A binder at this site had to cover a hydrophobic patch of valine, phenylalanine, proline and isoleucine while accommodating the acidic, basic and polar groups around it. The target was a response regulatory domain-containing protein from Desulfovibrionaceae, and the binder was a helical minibinder of 74 residues. All structures and binding effects described here were computed, not measured.

Target sequence: MPASIRLDIAITDRNPHVREFLCRELCGEGHRVGALAGAGQLLEGLRGGHPPQVLVLDPEAAGPRLAEVAASLKRCPEVLVLLHVFEGEGQQPGFEGAFVVEKQPDIGALKAAIRALAAQFAGRGPDRAQQQEKP

Starting binder: MSEIIEKIKSKDPEDIEEYVKEAYKLAEEYLDDDEDKEKFKEQFAEYVAKKLGEDKDTIYDYVAYAFDVFKARN

Predicted starting complex, target first:
């Protein structure tokens, strides 16, 4: 068994080239990655009972439906949300518990956050009272 | 536009992030029109891809991401 677990990741970004870039980078880490153009595809997936394990969310990609996305995610607490945002965008109504990663030209921070989440899934067991420790 | 490309060619491309950052700064300094900036981005990505022996679309996807990041910081 590999040391790291393969995650089912959905990513969003307003820019289709950014979606392709992020998909390529995270697939290169060994994950199963799907790109979503916006809130519609995301909400369809959540309603259809096919939630990702991790959602990398660009709030601008959800646009005017961001509040609807937040409400749907509250009904899917098993989904771990990473806000992938520019500086100052980490405070989003309805996403107070989400992990926040600032967009950087080097995506090492995003990759490190996803590796930490992968380790969390690999370590799941009876001792779940200690959910996460911030790095 | 070709003047900006010639200025970038004088740089060492071993650090792609720094190379793209310089390109962004030059585009912002010399170009005012969004259409011209978009065209520059395409031309720059093509040049870098040829220089590195990489796929143009792969380089463009990174350049698009990095430009969005640099733009947000201004």
């Amino acid at each position: 068994m590999p040391a790291s677990i393969r995650l089912d990741i959905a990513i969003t970004d307003r820019n289709p080239h950014v979606r392709e870039f992020l998909c390529r980078e995270l697939c290169g880490e060994g994950h199963r990655v799907g790109a979503l153009a916006g809130a519609g595809q995301l909400l369809e997936g959540l309603r259809g009972g096919h939630p990702p394990q991790v959602l990398v969310l660009d709030p601008e990609a959800a646009g005017p439906r961001l509040a609807e996305v937040a409400a749907s995610l509250k009904r899917c607490p098993e989904v771990l949300v990473l806000l992938h945002v520019f500086e100052g965008e980490g405070q989003q109504p309805g996403f107070e518990g989400a992990f926040v990663v600032e967009k950087q030209p080097d995506i090492g921070a995003l990759k490190a956050a996803i590796r930490a989440l992968a380790a969390q899934f690999a370590g799941r067991g009876p001792d779940r009272a200690q959910q996460q420790e911030k790095p | 536009m070709s003047e900006i490309i010639e200025k970038i060619k004088s740089k060492d491309p071993e650090d792609i992030e720094e190379y793209v950052k310089e390109a962004y700064k030059l585009a912002e300094e010399y170009l005012d029109d969004d259409e011209d900036k978009e065209k520059f981005k395409e031309q720059f990505a093509e040049y870098v891809a040829k220089k590195l022996g990489e796929d143009k679309d792969t380089i463009y996807d990174y350049v698009a991401y990095a430009f969005d990041v640099f733009k947000a910081r201004n």

The starting binder engaged the site mainly through helix 4, which ran from target Arg24 and Phe21 toward target Pro105 and Phe86. Each candidate carried mutations in the binder and was compared with its parent, the best design up to that point.

## Candidate 1

The E17Y, T58V, Y65F, A72L variant, modelled with the target, was seemingly a much weaker binder and was discarded. It could not be placed reliably on the site. In the parent, Glu17 on helix 2 met target Pro105, while Thr58 and Ala72 on helix 4 met target Arg24 and Phe86, respectively. Binder Tyr65 lay in the hydrophobic patch and hydrogen-bonded to the backbone of target Gln104. Phenylalanine lacks the tyrosine hydroxyl, a plausible cost that could not be separated from the other changes.

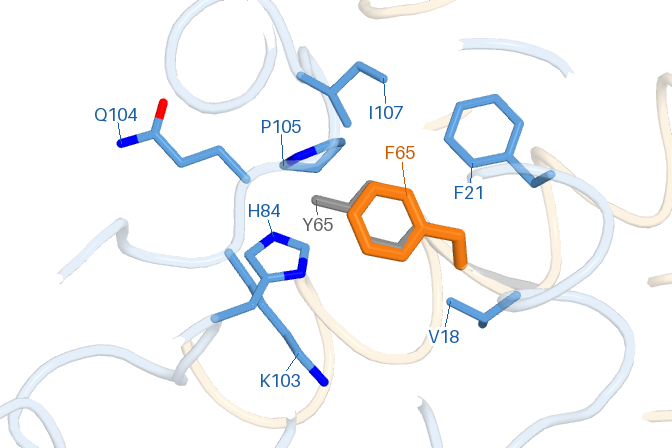
Y65F, with the old side chain in gray, the new in orange, and target residues including Phe21, Gln104 and Pro105 in blue. These views use one predicted model apiece and draw its polar contacts as dashes; the description keeps to bonds found in a majority of the models.

## Candidate 2

V69I was predicted to be highly favorable for binding and was carried forward. On helix 4, isoleucine lay against target Lys103, Gln104 and Pro105, as valine had, while binder Tyr65 lost contact with target Lys103. The extra carbon may have filled the space against this loop more snugly, although the unchanged partners did not explain so large a gain.

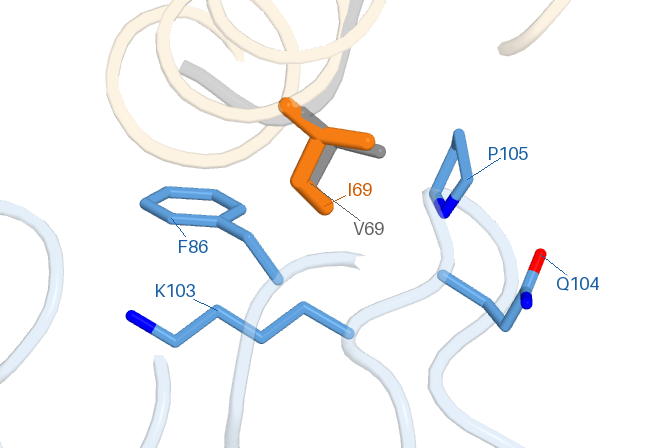
V69I beside target Phe86, Lys103, Gln104 and Pro105.

## Candidate 3

When D61L was introduced into the parent, predicted binding was essentially unchanged, and the mutation was not retained. Asp61, on helix 4, had formed a hydrogen bond to target His17 and a salt bridge to target Arg24. Leucine gave up both but rested against target His17, Glu20, Phe21 and Arg24. Binder Tyr60 gained a hydrogen bond to the histidine, and binder Thr58 lost contact with the arginine. Gains and losses apparently balanced.

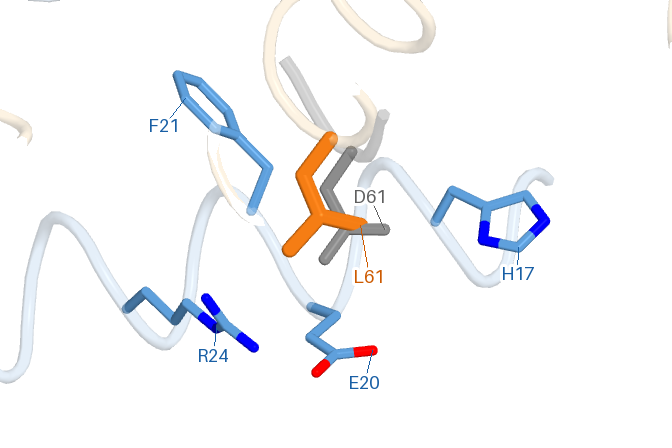
D61L among target His17, Glu20, Phe21 and Arg24.

## Candidate 4

For the D61L, A64T, D68E, R73E variant, the computed verdict was strongly detrimental, so the parent stood. Along helix 4, Leu61 sat as in candidate 3, and Thr64 met target His17 as alanine had. Glu68 only grazed the target, losing the aspartate's hydrogen bond to target Asn15, and Glu73 lost the arginine's bond to target Gln104. Binder Tyr62 also lost its bond to the backbone of target Pro105. These polar losses probably added up.

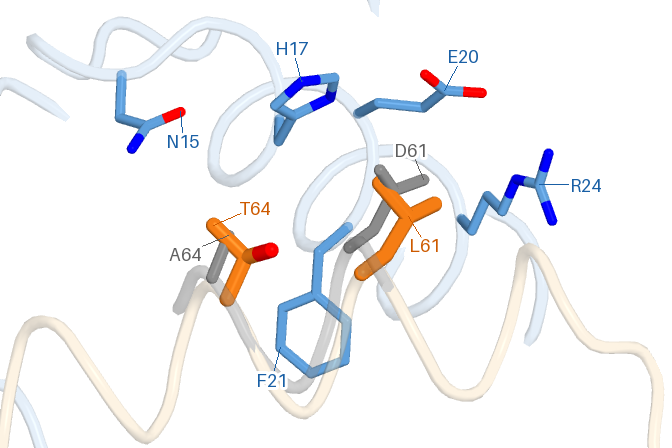
D61L and A64T near target Asn15, His17, Phe21 and Arg24.

## Candidate 5

Modelled in the complex, the T58Y, A64S, D68E, I69V variant appeared to be a weaker binder and was set aside. Tyr58 reached beyond target Arg24 to Phe21 and Glu25, hydrogen-bonding to the glutamate. Ser64 still touched target His17, and Glu68 kept the bond to target Asn15, but binder Arg73 lost its bond to target Gln104. The return to Val69 was the likeliest cause, since it reversed the change isolated in candidate 2.

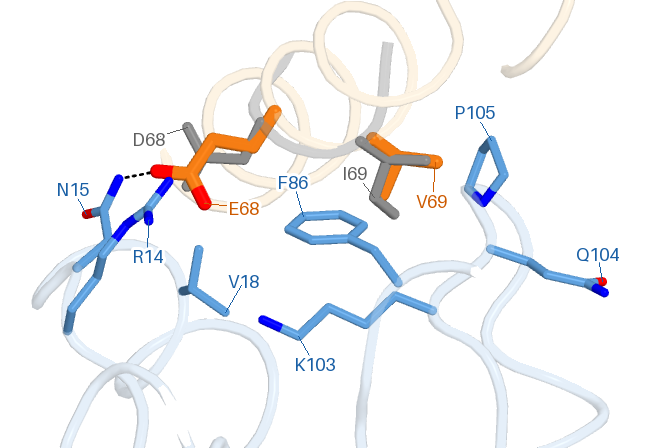
I69V and D68E with target Asn15, Phe86, Lys103, Gln104 and Pro105.

## Candidate 6

Together, I5M, D57R, T58Y and D61L were predicted to be favorable for binding, and all four joined V69I in the parent. Position 5, on helix 1, stayed out of the interface. Arg57 replaced an unengaged aspartate on helix 4 and formed a salt bridge with target Glu20, despite lying near the like charge of target Arg24. Tyr58 left that arginine for target Phe21 and Glu25, hydrogen-bonding to the latter, while Leu61 again traded polar bonds for packing. Binder Asp55 now paired with target Arg24, and binder Tyr60 bonded to target His17.

Because D61L alone had been neutral, the gain plausibly involved positions 57 and 58, but neither was tested separately.

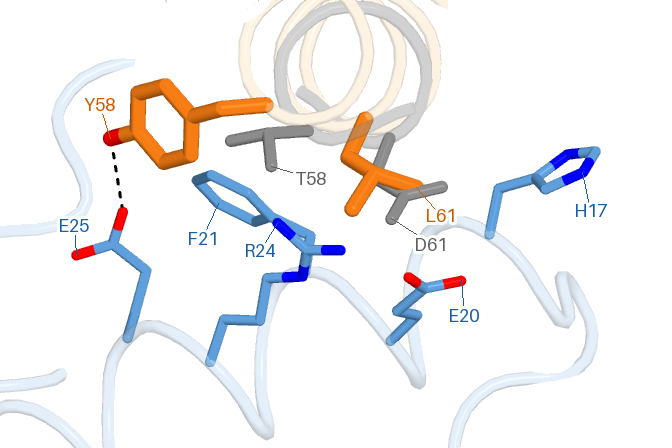
D61L and T58Y with target His17, Glu20, Phe21, Arg24 and Glu25.

## Candidate 7

When Q43E, K51L, Y58E and Y60K were introduced, computed binding was greatly weakened, and none was kept. Positions 43 and 51, on helix 3, made no lasting contact before or after. Glu58 lost the tyrosine's hold on target Phe21 and Glu25, Lys60 merely brushed target His17, and the salt bridge from binder Asp55 to target Arg24 disappeared. Exchanging two aromatic rings for flexible, charged chains probably stripped packing from this end of the interface.

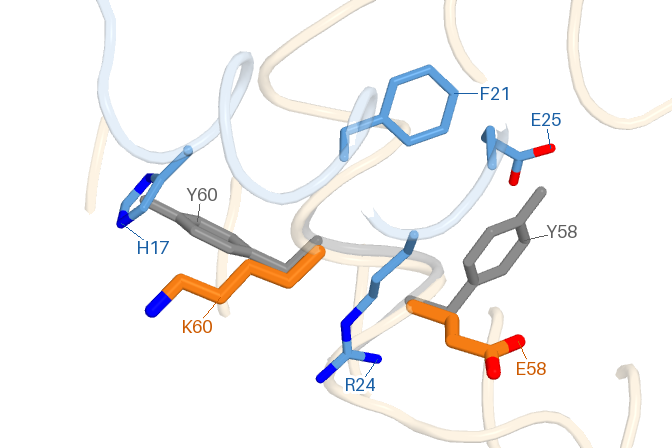
Y58E and Y60K near target His17, Phe21, Arg24 and Glu25.

## Candidate 8

The Y30N, Y60F, A64S, D68E variant drew a strongly detrimental prediction and was dropped. Position 30, on helix 2, was outside the interface in both designs, but the whole binder adopted a different pose. Phe60 and Ser64 moved from around target His17 to target Pro105, and Glu68 met target Phe21 instead of Asn15. With the helix repositioned, the loss could not be traced to one mutation.

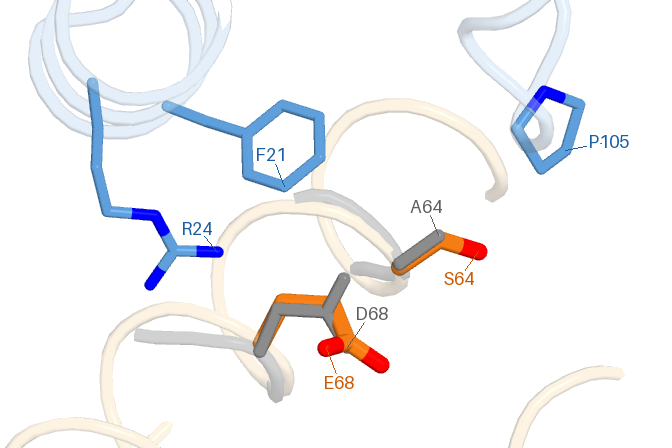
D68E and A64S with target Phe21, Arg24 and Pro105, the old binder superimposed on the new pose.

## Candidate 9

The Y60F variant, modelled with the target, was seemingly no different as a binder, so Tyr60 remained. Phenylalanine preserved the ring's contact with target His17 but could not form the hydrogen bond. That bond apparently contributed little, perhaps because water could satisfy the histidine equally well.

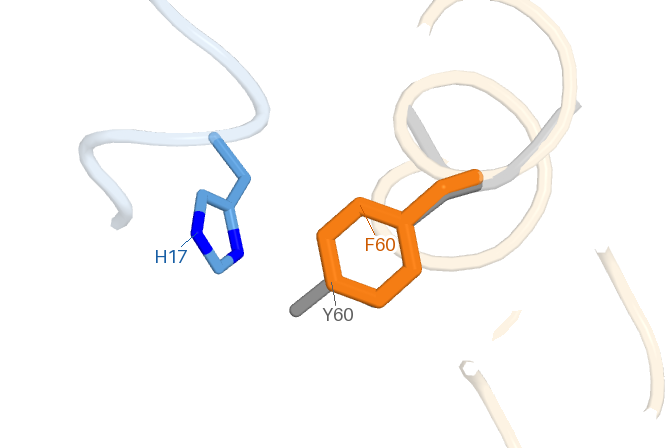
Y60F beside target His17.

## Candidate 10

The combination of E17M, Y58L, L61I and Y65Q was predicted to be very unfavorable for binding and was rejected. No dependable complex emerged, so the new contacts were unknown. In the parent, Glu17 touched target Pro105, and Tyr58, Leu61 and Tyr65 all surrounded target Phe21. Removing two rings and putting a polar amide opposite the hydrophobic patch may have dismantled this cluster.

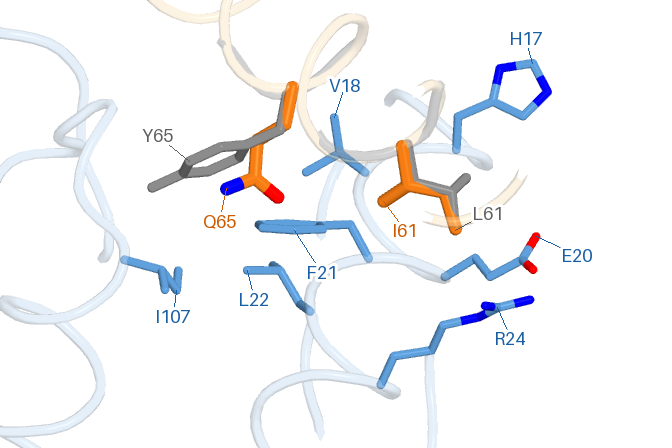
Y65Q and L61I laid onto the parent's pose, with target His17, Val18, Phe21 and Ile107.

## Candidate 11

Introducing I8V, P13V, D36E and D68V sharply weakened predicted binding, leaving the parent in place. The variant's position on the target was uncertain. Residues 8 (helix 1), 13 (a loop) and 36 (helix 3) had not engaged the target, whereas binder Asp68 had hydrogen-bonded to target Asn15. Valine would remove that bond along with any repulsion from nearby target Asp13. Effects of the other mutations on the binder's fold could not be excluded.

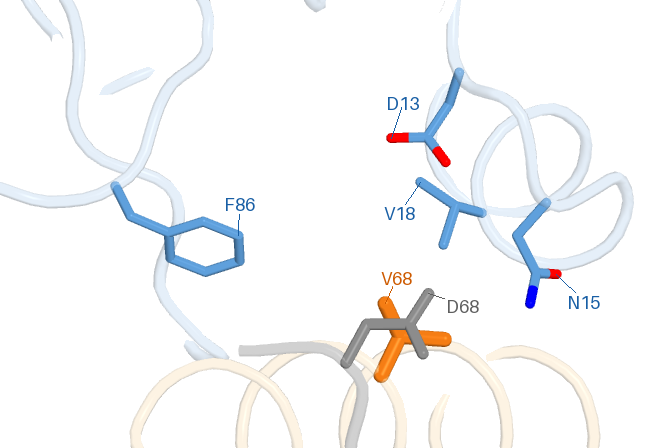
D68V with target Asp13, Asn15, Val18 and Phe86.

## Candidate 12

For Y62I, the computed verdict was detrimental, and Tyr62 was retained on helix 4. Both side chains contacted target Phe21, and binder Tyr65 even gained a contact with target His84, so the contacts did not account for the decline. A flat aromatic ring may have suited this surface better than a shorter, branched chain.

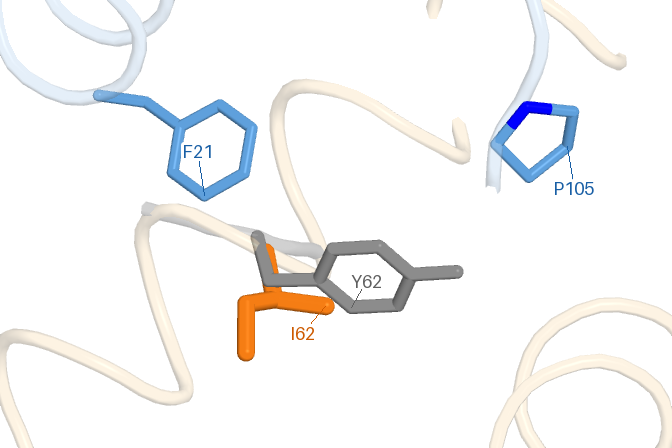
Y62I near target Phe21 and Pro105.

## Candidate 13

In the modelled complex, the F70Y variant seemed to bind about as well as the parent and was not adopted. Either ring, near the end of helix 4, lay against target Pro105. Aromatic faces commonly pair well with proline, and the added hydroxyl found no partner on the target.

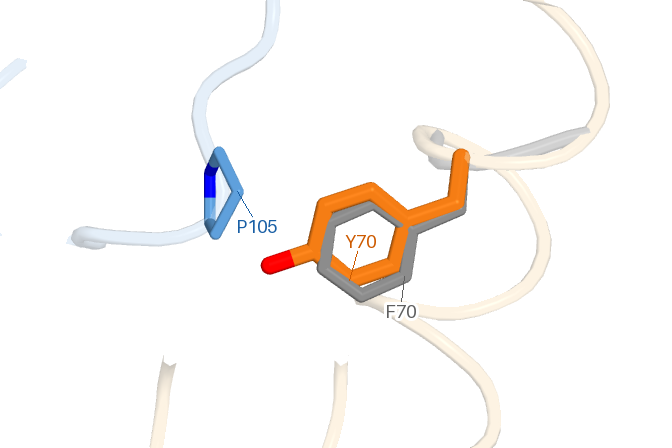
F70Y beside target Pro105.

## Candidate 14

K56R was predicted to be neutral for binding, and Lys56 stayed. Neither side chain, at the start of helix 4, engaged the target consistently. The exchange also preserved the positive charge, which presumably left little to alter the interface.

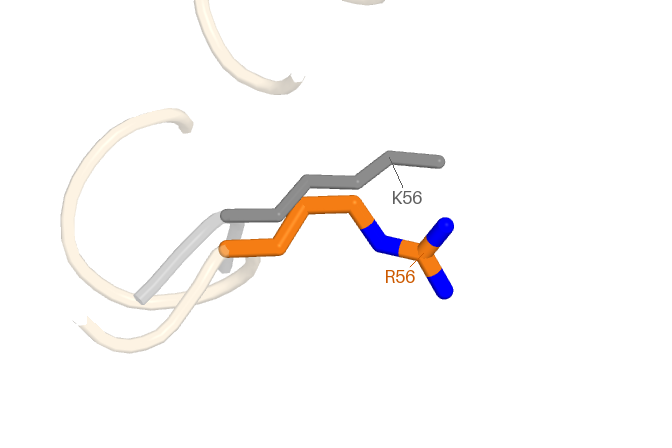
K56R, with no target residue near enough to be drawn.

## Candidate 15

When Y58L, A64I, Y65D and D68E entered the parent, modelled binding was greatly weakened, and the variant was discarded. It had no trustworthy binding mode. In the parent's arrangement, Asp65 would have faced target Val18, Phe21 and Ile107, a costly place to bury a charge. Ile64 might have crowded a spot where alanine only skimmed the target, and Leu58 could not hydrogen-bond to target Glu25. These possibilities, and the effect of lengthening binder Asp68, remained unresolved.

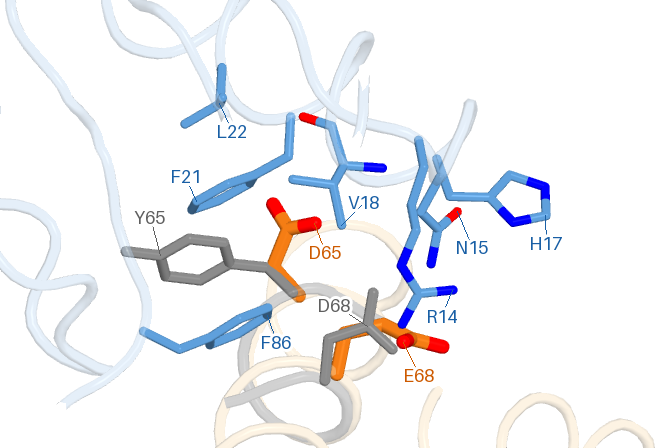
Y65D and D68E laid onto the parent's pose, with target Asn15, Val18, Phe21 and Phe86.

## Candidate 16

The prediction for the R57A, L61V, D68M, I69D variant was strongly detrimental, and the parent was kept. Again the complex could not be modelled with confidence. The mutations removed the binder's polar partners for target Glu20 and Asn15, shortened the side chain at 61, and put a carboxylate where Ile69 had rested on the target loop. The sensitivity of position 69 in candidate 2 made I69D a reasonable suspect, though it was not isolated.

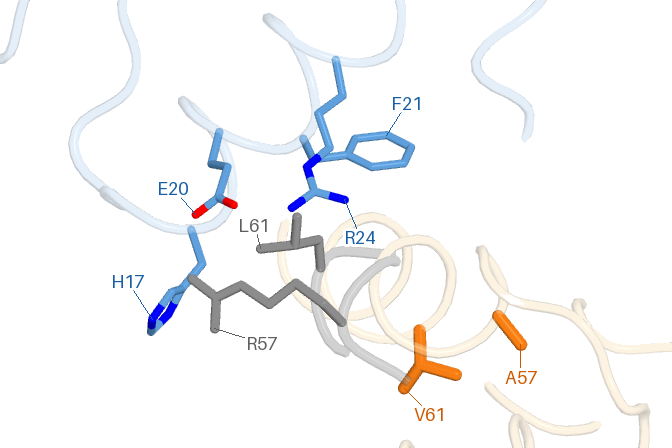
L61V and R57A laid onto the parent's pose, with target His17, Glu20, Phe21 and Arg24.

## The resulting design and the needs of the site

Candidate 6, carrying I5M, D57R, T58Y, D61L and V69I, was the best design overall. It was predicted to bind far better than the starting binder, and its interface was modelled with confidence.

Final binder: MSEIMEKIKSKDPEDIEEYVKEAYKLAEEYLDDDEDKEKFKEQFAEYVAKKLGEDKRYIYLYVAYAFDIFKARN

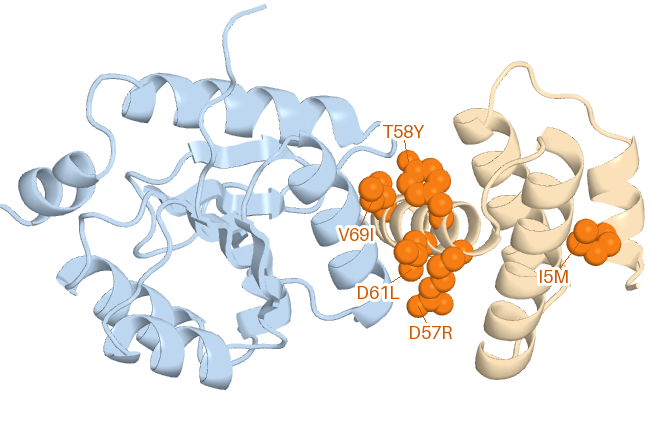
The whole final complex, with the target in pale blue, the binder in pale orange, and side chains that differ from the start as orange spheres.

The predictions favored a helix with a hydrophobic, largely aromatic face and polar partners at its edges. The clearest preferences were isoleucine over valine at binder position 69, against target Lys103 to Pro105, and tyrosine over isoleucine at 62, against target Phe21. Binder Tyr65 appeared central, combining hydrophobic packing with a backbone hydrogen bond. Every variant that replaced it lacked a reliable pose, although each carried other mutations. At binder positions 60 and 70, phenylalanine and tyrosine served about equally.

Along the target helix bearing Glu20, Arg24 and Glu25, the predictions favored binder Arg57, Tyr58 and Leu61 as a group, supported by the Asp55 salt bridge. At the other end, binder Asp68 and Arg73 supplied hydrogen bonds to target Asn15 and Gln104. On evidence from combined mutations only, the predictions argued against replacing Asp68, even with glutamate, against charged residues in place of the rings at 58 and 60, and against amide or acidic side chains at 65 or an acid at 69.